How does a small protein grip a target along a β-strand? Backbone groups there need hydrogen-bond partners, while the side chains, some polar and some greasy, each need suitable neighbours. Here an 88-residue minibinder faces that problem on the ChsH2 C-terminal OB-fold domain-containing protein from the Parcubacteria group. All structures and outcomes are computed predictions, with no affinity measurements behind them.

Target: MKKGVITTNPLRIRIPRTVEHVHNYGKISRYFRELAQHRVLATSCVNPKCLRPKTYLPPRADCPECWEPMEWKLVGSDGTKGKIATFSVVHYPGAGYEEDIKRVGSKLPSIIVYVEFPGADTKIMSRLENCDPKNVFIGMEVEARFWKNTAIRQRATHTCLDLYFVPA

Starting binder: DHDDFYLIVEIYVRSPSGKRYVLKAYRREDDDGSYEYLFELYDLKTRERLEIEIFYFEFFDDYGVSFEFYYDGIYFFFDAFGFSVSQV

Computed backbone of the complex, before any changes:
């Protein structure tokens, strides 16, 4: 057996880690509503006593450093430029993602990027479209785009399909 | 004996020191319908295969497999979407 090979066994007791989409987003529900309007909102810690204030994208309701509520901040819209911090080329995705790719008319392999947005201290994960995987590189400049499909809003689904990126 | 492994995901990352890596994950089906996975880490510039020790592995019917390891100050995490890295 080669080093690094991991074997699954179908007879093992399955202990699932469930990833569920929660329908009530609470205090951060504004983020999803504003994405439908092509506005990317982050939350920023404005507590002057906080030792490590940051602007978070995706947004968080309370600061993880000082536990105070945070202020909403507009950080992007159509054409906002960002840079790729890391990326993946996915040839065989999980079952749910493959269906989502088909719904937006995309193709495999899918390019998943973590993008540094100006004005945010964290990264946002999304899809890169209109690019050959061989041309993608860390540090590459990309532009934000939004998919206009009302069916997504009706499903109250994940926002990764509303926001995507293309080469700048 | 690697002929029936197929590439499922490639993850491109830069370490804090500026070195660039690619993690390649492969999969093959066994006779009983289970999967075997092979993970290879490469220095992107030299193309040298690097040794890694995976310290976490979990199987999910809905998402396939998840694993994680550290290398050169980078935390590698593979899940159903076949991507993600972060600096520890």
């Amino acid at each position: 057996m080669k080093k690094g090979v991991i074997t699954t066994n179908p007879l093992r007791i399955r202990i699932p880690r469930t990833v569920e989409h929660v329908h009530n987003y609470g205090k951060i529900s504004r983020y999803f509503r504003e994405l439908a309007q092509h506005r990317v909102l982050a939350t920023s810690c404005v507590n002057p006593k906080c030792l490590r204030p940051k602007t978070y994208l995706p947004p968080r309701a309370d600061c993880p450093e000082c536990w105070e509520p945070m202020e909403w901040k507009l950080v992007g819209s159509d054409g906002t430029k960002g840079k790729i911090a890391t990326f993946s080329v996915v040839h065989y995705p999980g079952a749910g993602y493959e269906e989502d790719i088909k719904r937006v008319g995309s193709k495999l392999p899918s390019i998943i990027v973590y993008v540094e947005f100006p004005g945010a201290d964290t990264k946002i994960m999304s899809r890169l479209e209109n690019c050959d995987p061989k041309n993608v590189f860390i540090g590459m400049e990309v532009e934000a785009r939004f998919w206009k499909n009302t069916a997504i809003r009706q499903r109250a689904t994940h926002t990764c399909l509303d926001l995507y990126f293309v080469p700048a | 004996d690697h002929d029936d492994f197929y590439l499922i995901v490639e993850i491109y990352v830069r370490s804090p020191s500026g070195k660039r890596y690619v993690l390649k994950a492969y999969r093959r089906e066994d006779d009983d319908g289970s999967y075997e996975y092979l993970f290879e880490l490469y220095d992107l510039k030299t193309r040298e295969r690097l040794e890694i020790e995976i310290f976490y592995f979990e199987f999910f019917d809905d998402y396939g497999v998840s694993f994680e390891f550290y290398y050169d100050g980078i935390y590698f995490f593979f899940d159903a979407f076949g991507f993600s890295v972060s600096q520890v």

## Trial 1: Shorter side chains

Binder Leu7 rests on target His91, Glu10 hydrogen-bonds to it, and Leu38 grazes target Lys3 through Val5. What does L7A/E10D/L38A do?

Result: Predicted affinity falls. Asp10 keeps the hydrogen bond, but Ala7 scarcely reaches the histidine, and the binder shifts, losing packing on target Ile6 and Thr8. Reduced nonpolar contact is a plausible cause.

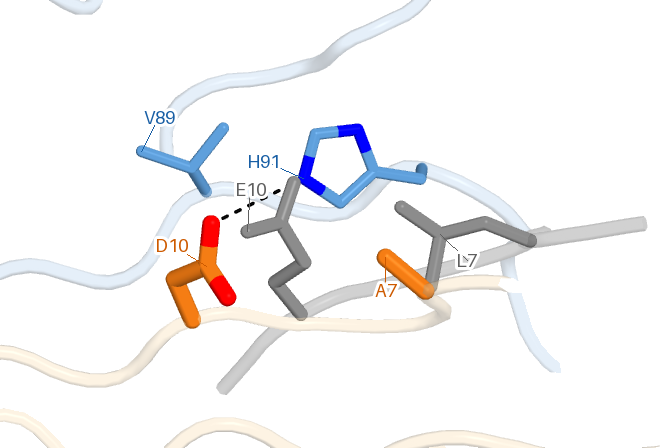
E10D and L7A near target Val89 and His91, with old side chains gray, new ones orange and target residues blue. Each close-up shows one of several predicted models, with close polar atoms joined by dashes; the text goes by what most predictions agree on, which may be fewer bonds.

## Trial 2: Two valines

Binder Ile8 pairs with the backbone of target His91 and Tyr92, and binder Tyr35 with that of target Thr8. How does I8V/Y35V fare?

Result: Predicted affinity is about level, and the starting design stays. Both pairings survive a shift in pose, probably because valine suits strands and offers the same backbone groups.

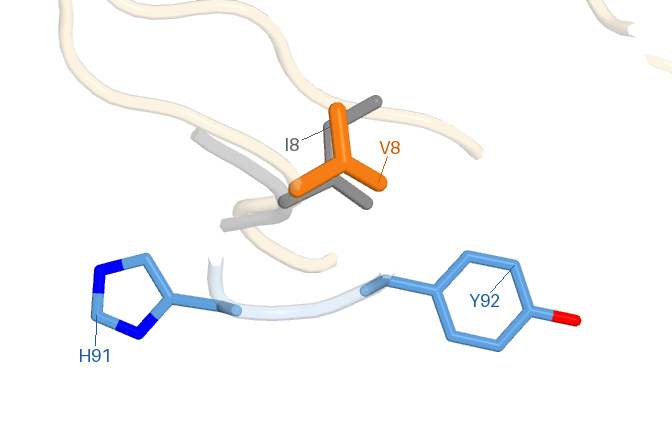
I8V beside target His91 and Tyr92.

## Trial 3: Polar for nonpolar

Binder Ile8 also leans on target Tyr92, while binder Val13 brushes target Thr86 and Ile138. What follows from I8R/V13N?

Result: The pair is predicted to destabilize the complex severely. No reliable pose emerges, so we can only suspect that this strand needs nonpolar character at one or both positions.

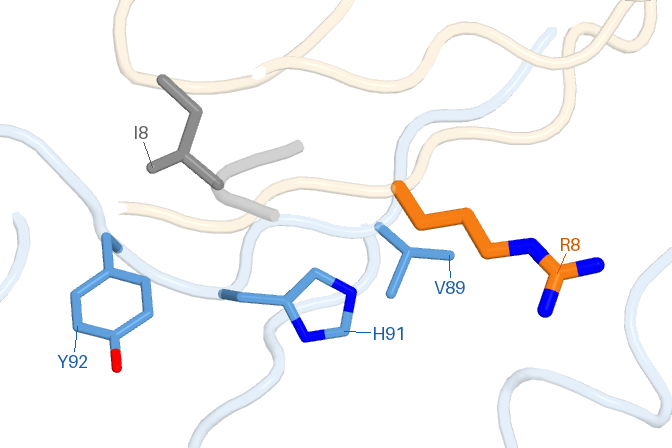
I8R overlaid on the earlier pose, near target Val89, His91 and Tyr92.

## Trial 4: Tryptophan and methionine

Binder Tyr63 has no lasting target contact, and Phe83 just reaches target Ser88. Does Y63W/F83M matter?

Result: Predicted affinity hardly moves, and neither swap is kept. Trp63 meets target Tyr97 while binder Phe81 leaves it, so gains and losses may cancel.

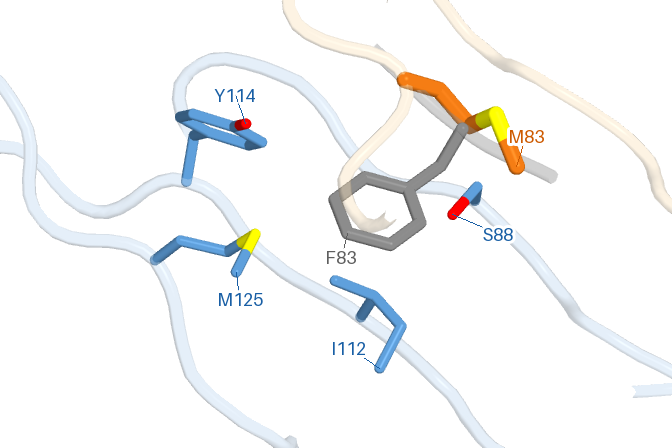
F83M among target Ser88, Ile112, Tyr114 and Met125.

## Trial 5: Moving a ring

Binder Tyr12 lies against target Phe87, and binder Val13 lightly touches target Thr86. What if Y12M/V13F moves the aromatic ring one position along?

Result: Predicted affinity is lower. Met12 contacts target Phe87 and Ile138 but loses a backbone hydrogen bond to target Thr86, which the new Phe13 now presses against. Position 12 may prefer a ring, or position 13 less bulk.

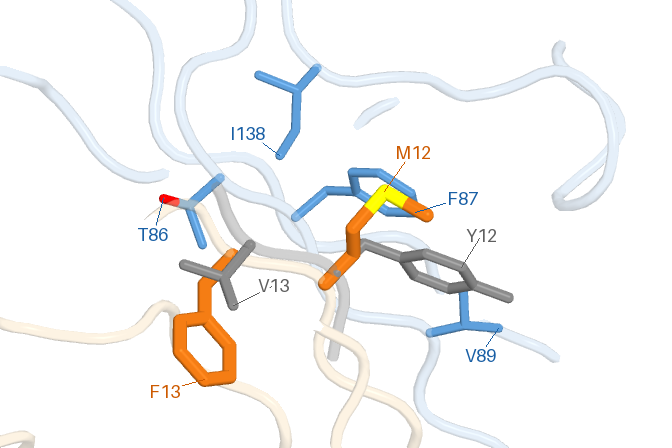
Y12M and V13F with target Thr86, Phe87, Val89 and Ile138.

## Trial 6: Scattered swaps

Binder Arg14 rests on target Ile138, while binder Asp1 and Phe83 skim target Lys2 and Ser88, respectively. Where does D1E/R14W/F83L lead?

Result: Predicted affinity falls steeply, and the binder cannot be placed with confidence. Tryptophan may fit poorly where flexible arginine lay, but no swap can be blamed individually.

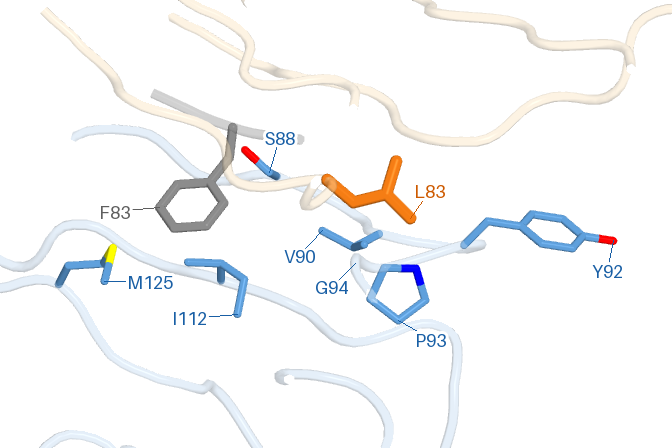
F83L overlaid on the earlier pose, near target Ser88, Val90, Tyr92 and Ile112.

## Trial 7: Reversing a charge

Binder Glu10 hydrogen-bonds to target His91, binder Ile54 touches target Ile6, and binder Tyr63 has no steady partner. What would you expect of E10K/I54A/Y63P?

Result: Predicted affinity is far lower, with no dependable pose. Lysine cannot accept a hydrogen bond as glutamate can, which may matter, though the two loop swaps could contribute.

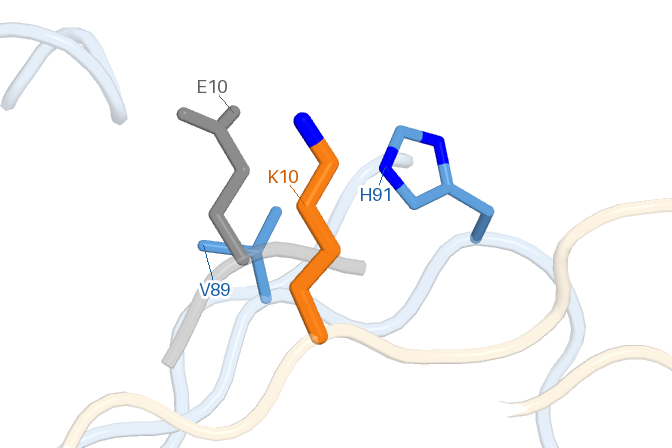
E10K beside target Val89 and His91.

## Trial 8: Two tyrosines

Binder Asp30 makes no steady target contact, and Phe83 grazes target Ser88. What comes of D30Y/F83Y?

Result: These swaps are predicted to destabilize the complex. Tyr30 finds no partner, and Tyr83 only brushes target Tyr114. The shifted binder gains contacts at target His91, Tyr92 and Tyr114 but loses others at Thr8 and Pro10, a trade that leaves the outcome unexplained.

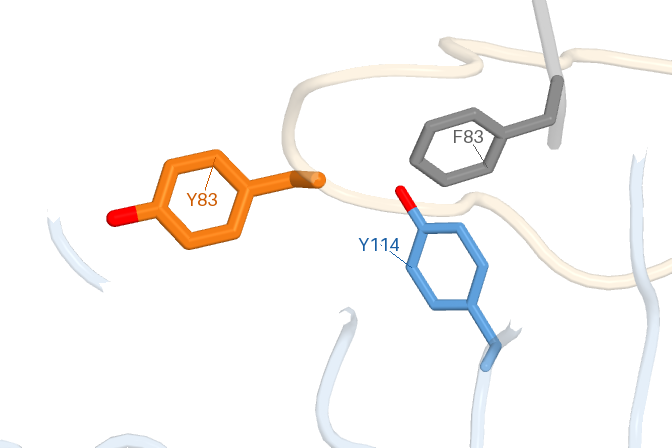
F83Y near target Tyr114, with the old binder overlaid on the new pose.

## Trial 9: Histidine and arginine

Binder Phe5 sits on target Val5, and binder Glu10 bonds to target Val89 and His91. How does the complex respond to F5H/E10R?

Result: Predicted affinity falls sharply, leaving no trustworthy pose. Together with trial 7, this suggests that positive charge suits position 10 poorly, although neither reversal is tested alone.

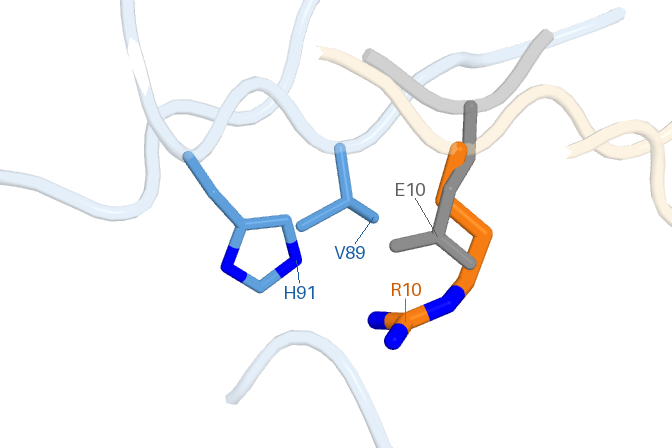
E10R beside target Val89 and His91.

## Trial 10: Glutamate and glutamine

Binder Val9 contacts target Val90, and binder Arg20 just reaches target Ile138. What happens with V9E/R20Q?

Result: Predicted affinity rises, making this the best design so far. Glu9 keeps the valine contact and hydrogen-bonds to target Ser88, while binder Gln20 settles against target Ile138. Glutamate's nonpolar stem and polar tip seem to match this mixed patch, though either swap may contribute.

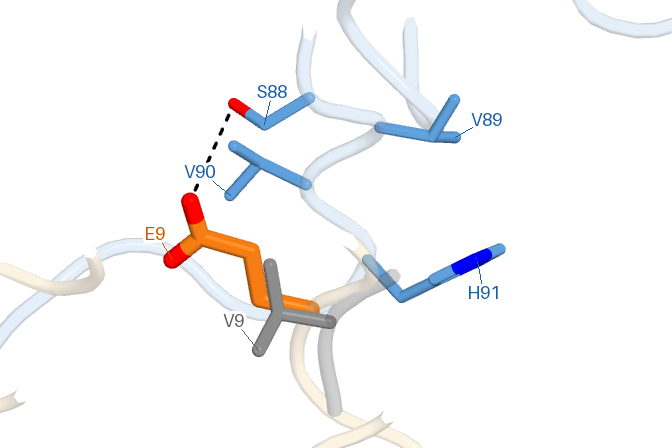
V9E with target Ser88, Val89, Val90 and His91.

## Trial 11: Leucine and asparagine

Binder Ile11 now touches target Thr86 and Ser88, and binder Tyr35 still pairs with target Thr8. Does I11L/Y35N change anything?

Result: Predicted affinity is essentially unchanged, so the swaps are set aside. Leu11 retains only the serine contact, and Asn35 keeps the backbone bonds. As in trial 2, the ring at position 35 appears dispensable.

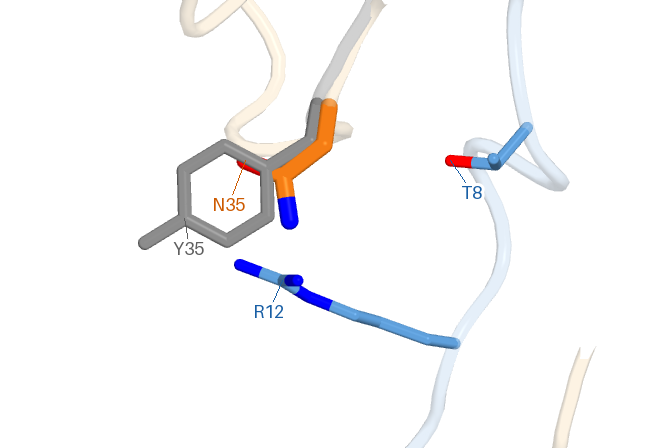
Y35N near target Thr8 and Arg12.

## Trial 12: A hydroxyl and a proline

Binder Phe67 lies against target Ile6, while binder Gln87 has no lasting target contact. Which way does F67Y/Q87P go?

Result: The pair is predicted to stabilize the complex and is carried forward. Neither new residue steadily touches the target, and the binder shifts, giving up contacts with target Val5, Thr8 and Pro10. The contacts do not explain the gain; perhaps proline stiffens the binder's tail.

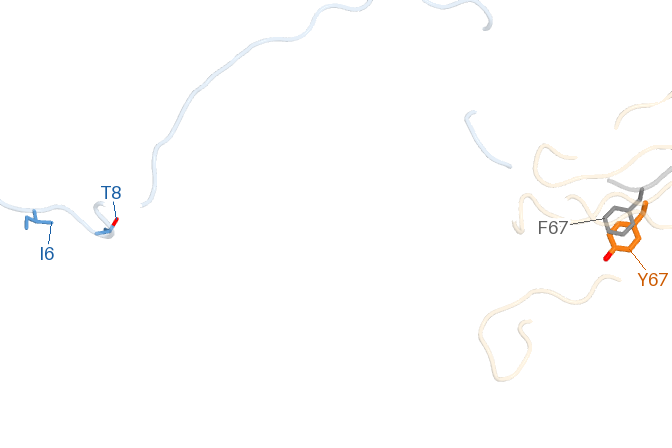
F67Y with target Ile6 and Thr8.

## Trial 13: A ring and loop charges

Binder Tyr12 meets target Phe87 through backbone bonding and packing; binder Phe60 and Gly64 lack steady partners. What is the effect of Y12F/F60K/G64E?

Result: Predicted affinity is higher, and all three swaps join the best design so far. The pose shifts, but Phe12 keeps both interactions, so the hydroxyl seems unnecessary. Lys60 and Glu64 make no steady target contact, leaving the source of the gain unclear.

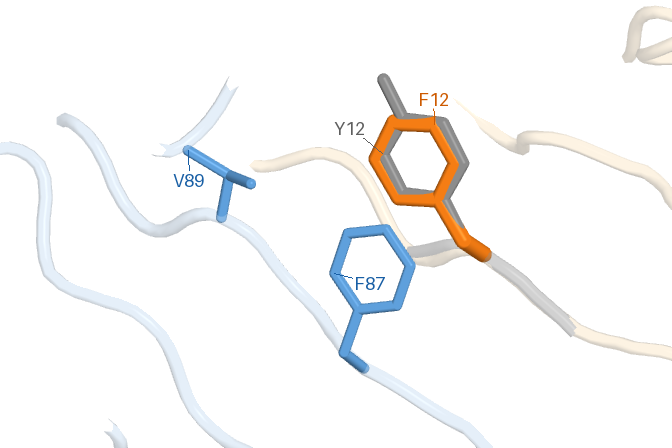
Y12F near target Phe87 and Val89, with the old binder overlaid on the new pose.

## Trial 14: Neutralizing two acids

Binder Glu9 spans target Ser88 and Val90, while binder Asp32 has no steady partner. What does E9S/D32Q bring?

Result: Predicted affinity is much lower. Ser9 still touches the valine but loses the bond to target Ser88, probably because it is too short. Binder Gln32 merely grazes target Ile6, and binder Val88 loses its packing against target Tyr114 and Lys123.

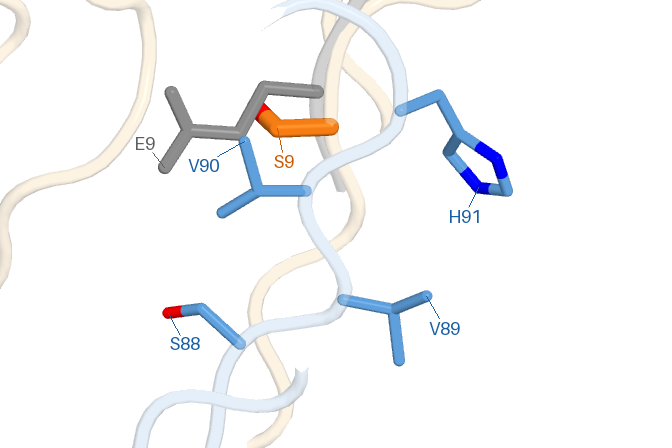
E9S with target Ser88, Val89, Val90 and His91.

## Trial 15: Two alanines

Binder Glu10 hydrogen-bonds to target His91, and binder Arg14 leans on target Ile138. How does E10A/R14A compare?

Result: It is predicted to destabilize the complex greatly. Ala14 still touches the isoleucine and Ala10 keeps its backbone pairing, but the histidine bond disappears, as do binder Val88's contacts. The missing carboxylate is a likely contributor.

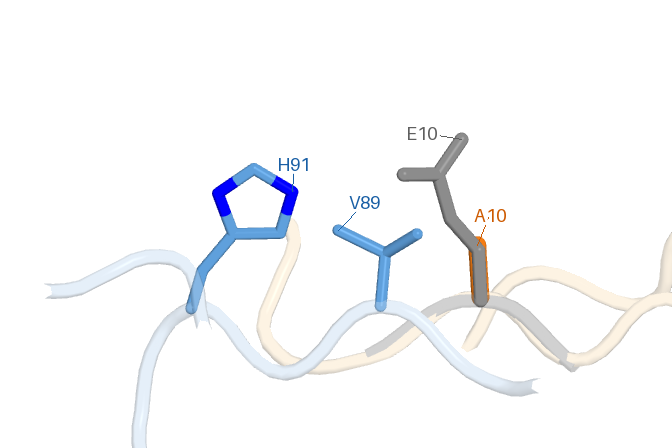
E10A beside target Val89 and His91.

## Trial 16: Away from the interface

Neither Leu38 nor Tyr67 of the binder steadily touches the target. What should we expect from L38A/Y67F?

Result: Predicted affinity falls a long way. The new residues make no steady contact either, yet the pose shifts and binder Val88 leaves target Tyr114 and Lys123. An indirect effect through the binder's fold is possible.

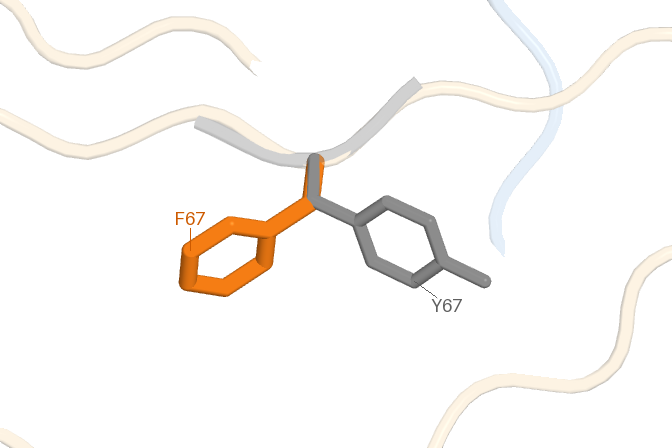
Y67F, with the old binder overlaid on the new pose.

## What this target wants

The best design overall comes from trial 13. It carries V9E/Y12F/R20Q/F60K/G64E/F67Y/Q87P, and its predicted affinity is far higher than the starting binder's.

Final binder: DHDDFYLIEEIFVRSPSGKQYVLKAYRREDDDGSYEYLFELYDLKTRERLEIEIFYFEFKDDYEVSYEFYYDGIYFFFDAFGFSVSPV

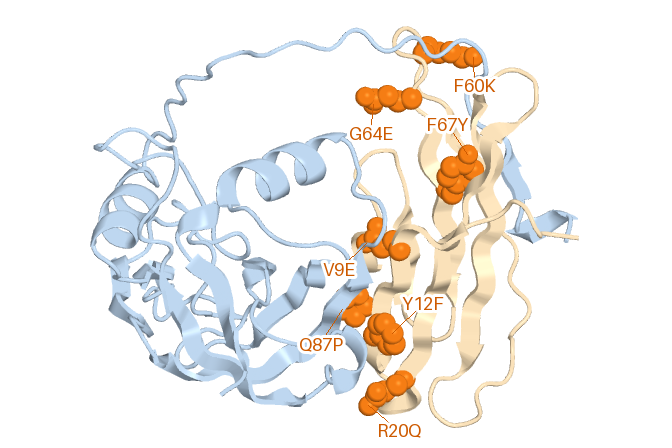
The final complex, target pale blue and binder pale orange, with changed side chains as orange spheres.

The predictions favor a binder strand whose positions 8, 10 and 12 pair with the backbone of the target's Phe87 to Tyr92 stretch. Along that binder strand they favor a branched nonpolar residue at 8 against target Tyr92, glutamates at 9 and 10 reaching target Ser88 and His91, an aliphatic residue at 11, and an aromatic ring at 12 against target Phe87. Around this core, binder Arg14 and Gln20 cover target Ile138, binder Ala80 and Phe81 meet target Ala95, and binder Val88 rests on target Tyr114 and Lys123.

They disfavor designs with positive charge at binder position 8 or 10, shortened side chains at 9 or 10, or alanine in place of Leu38. Because every swap comes with others, each preference remains an inference.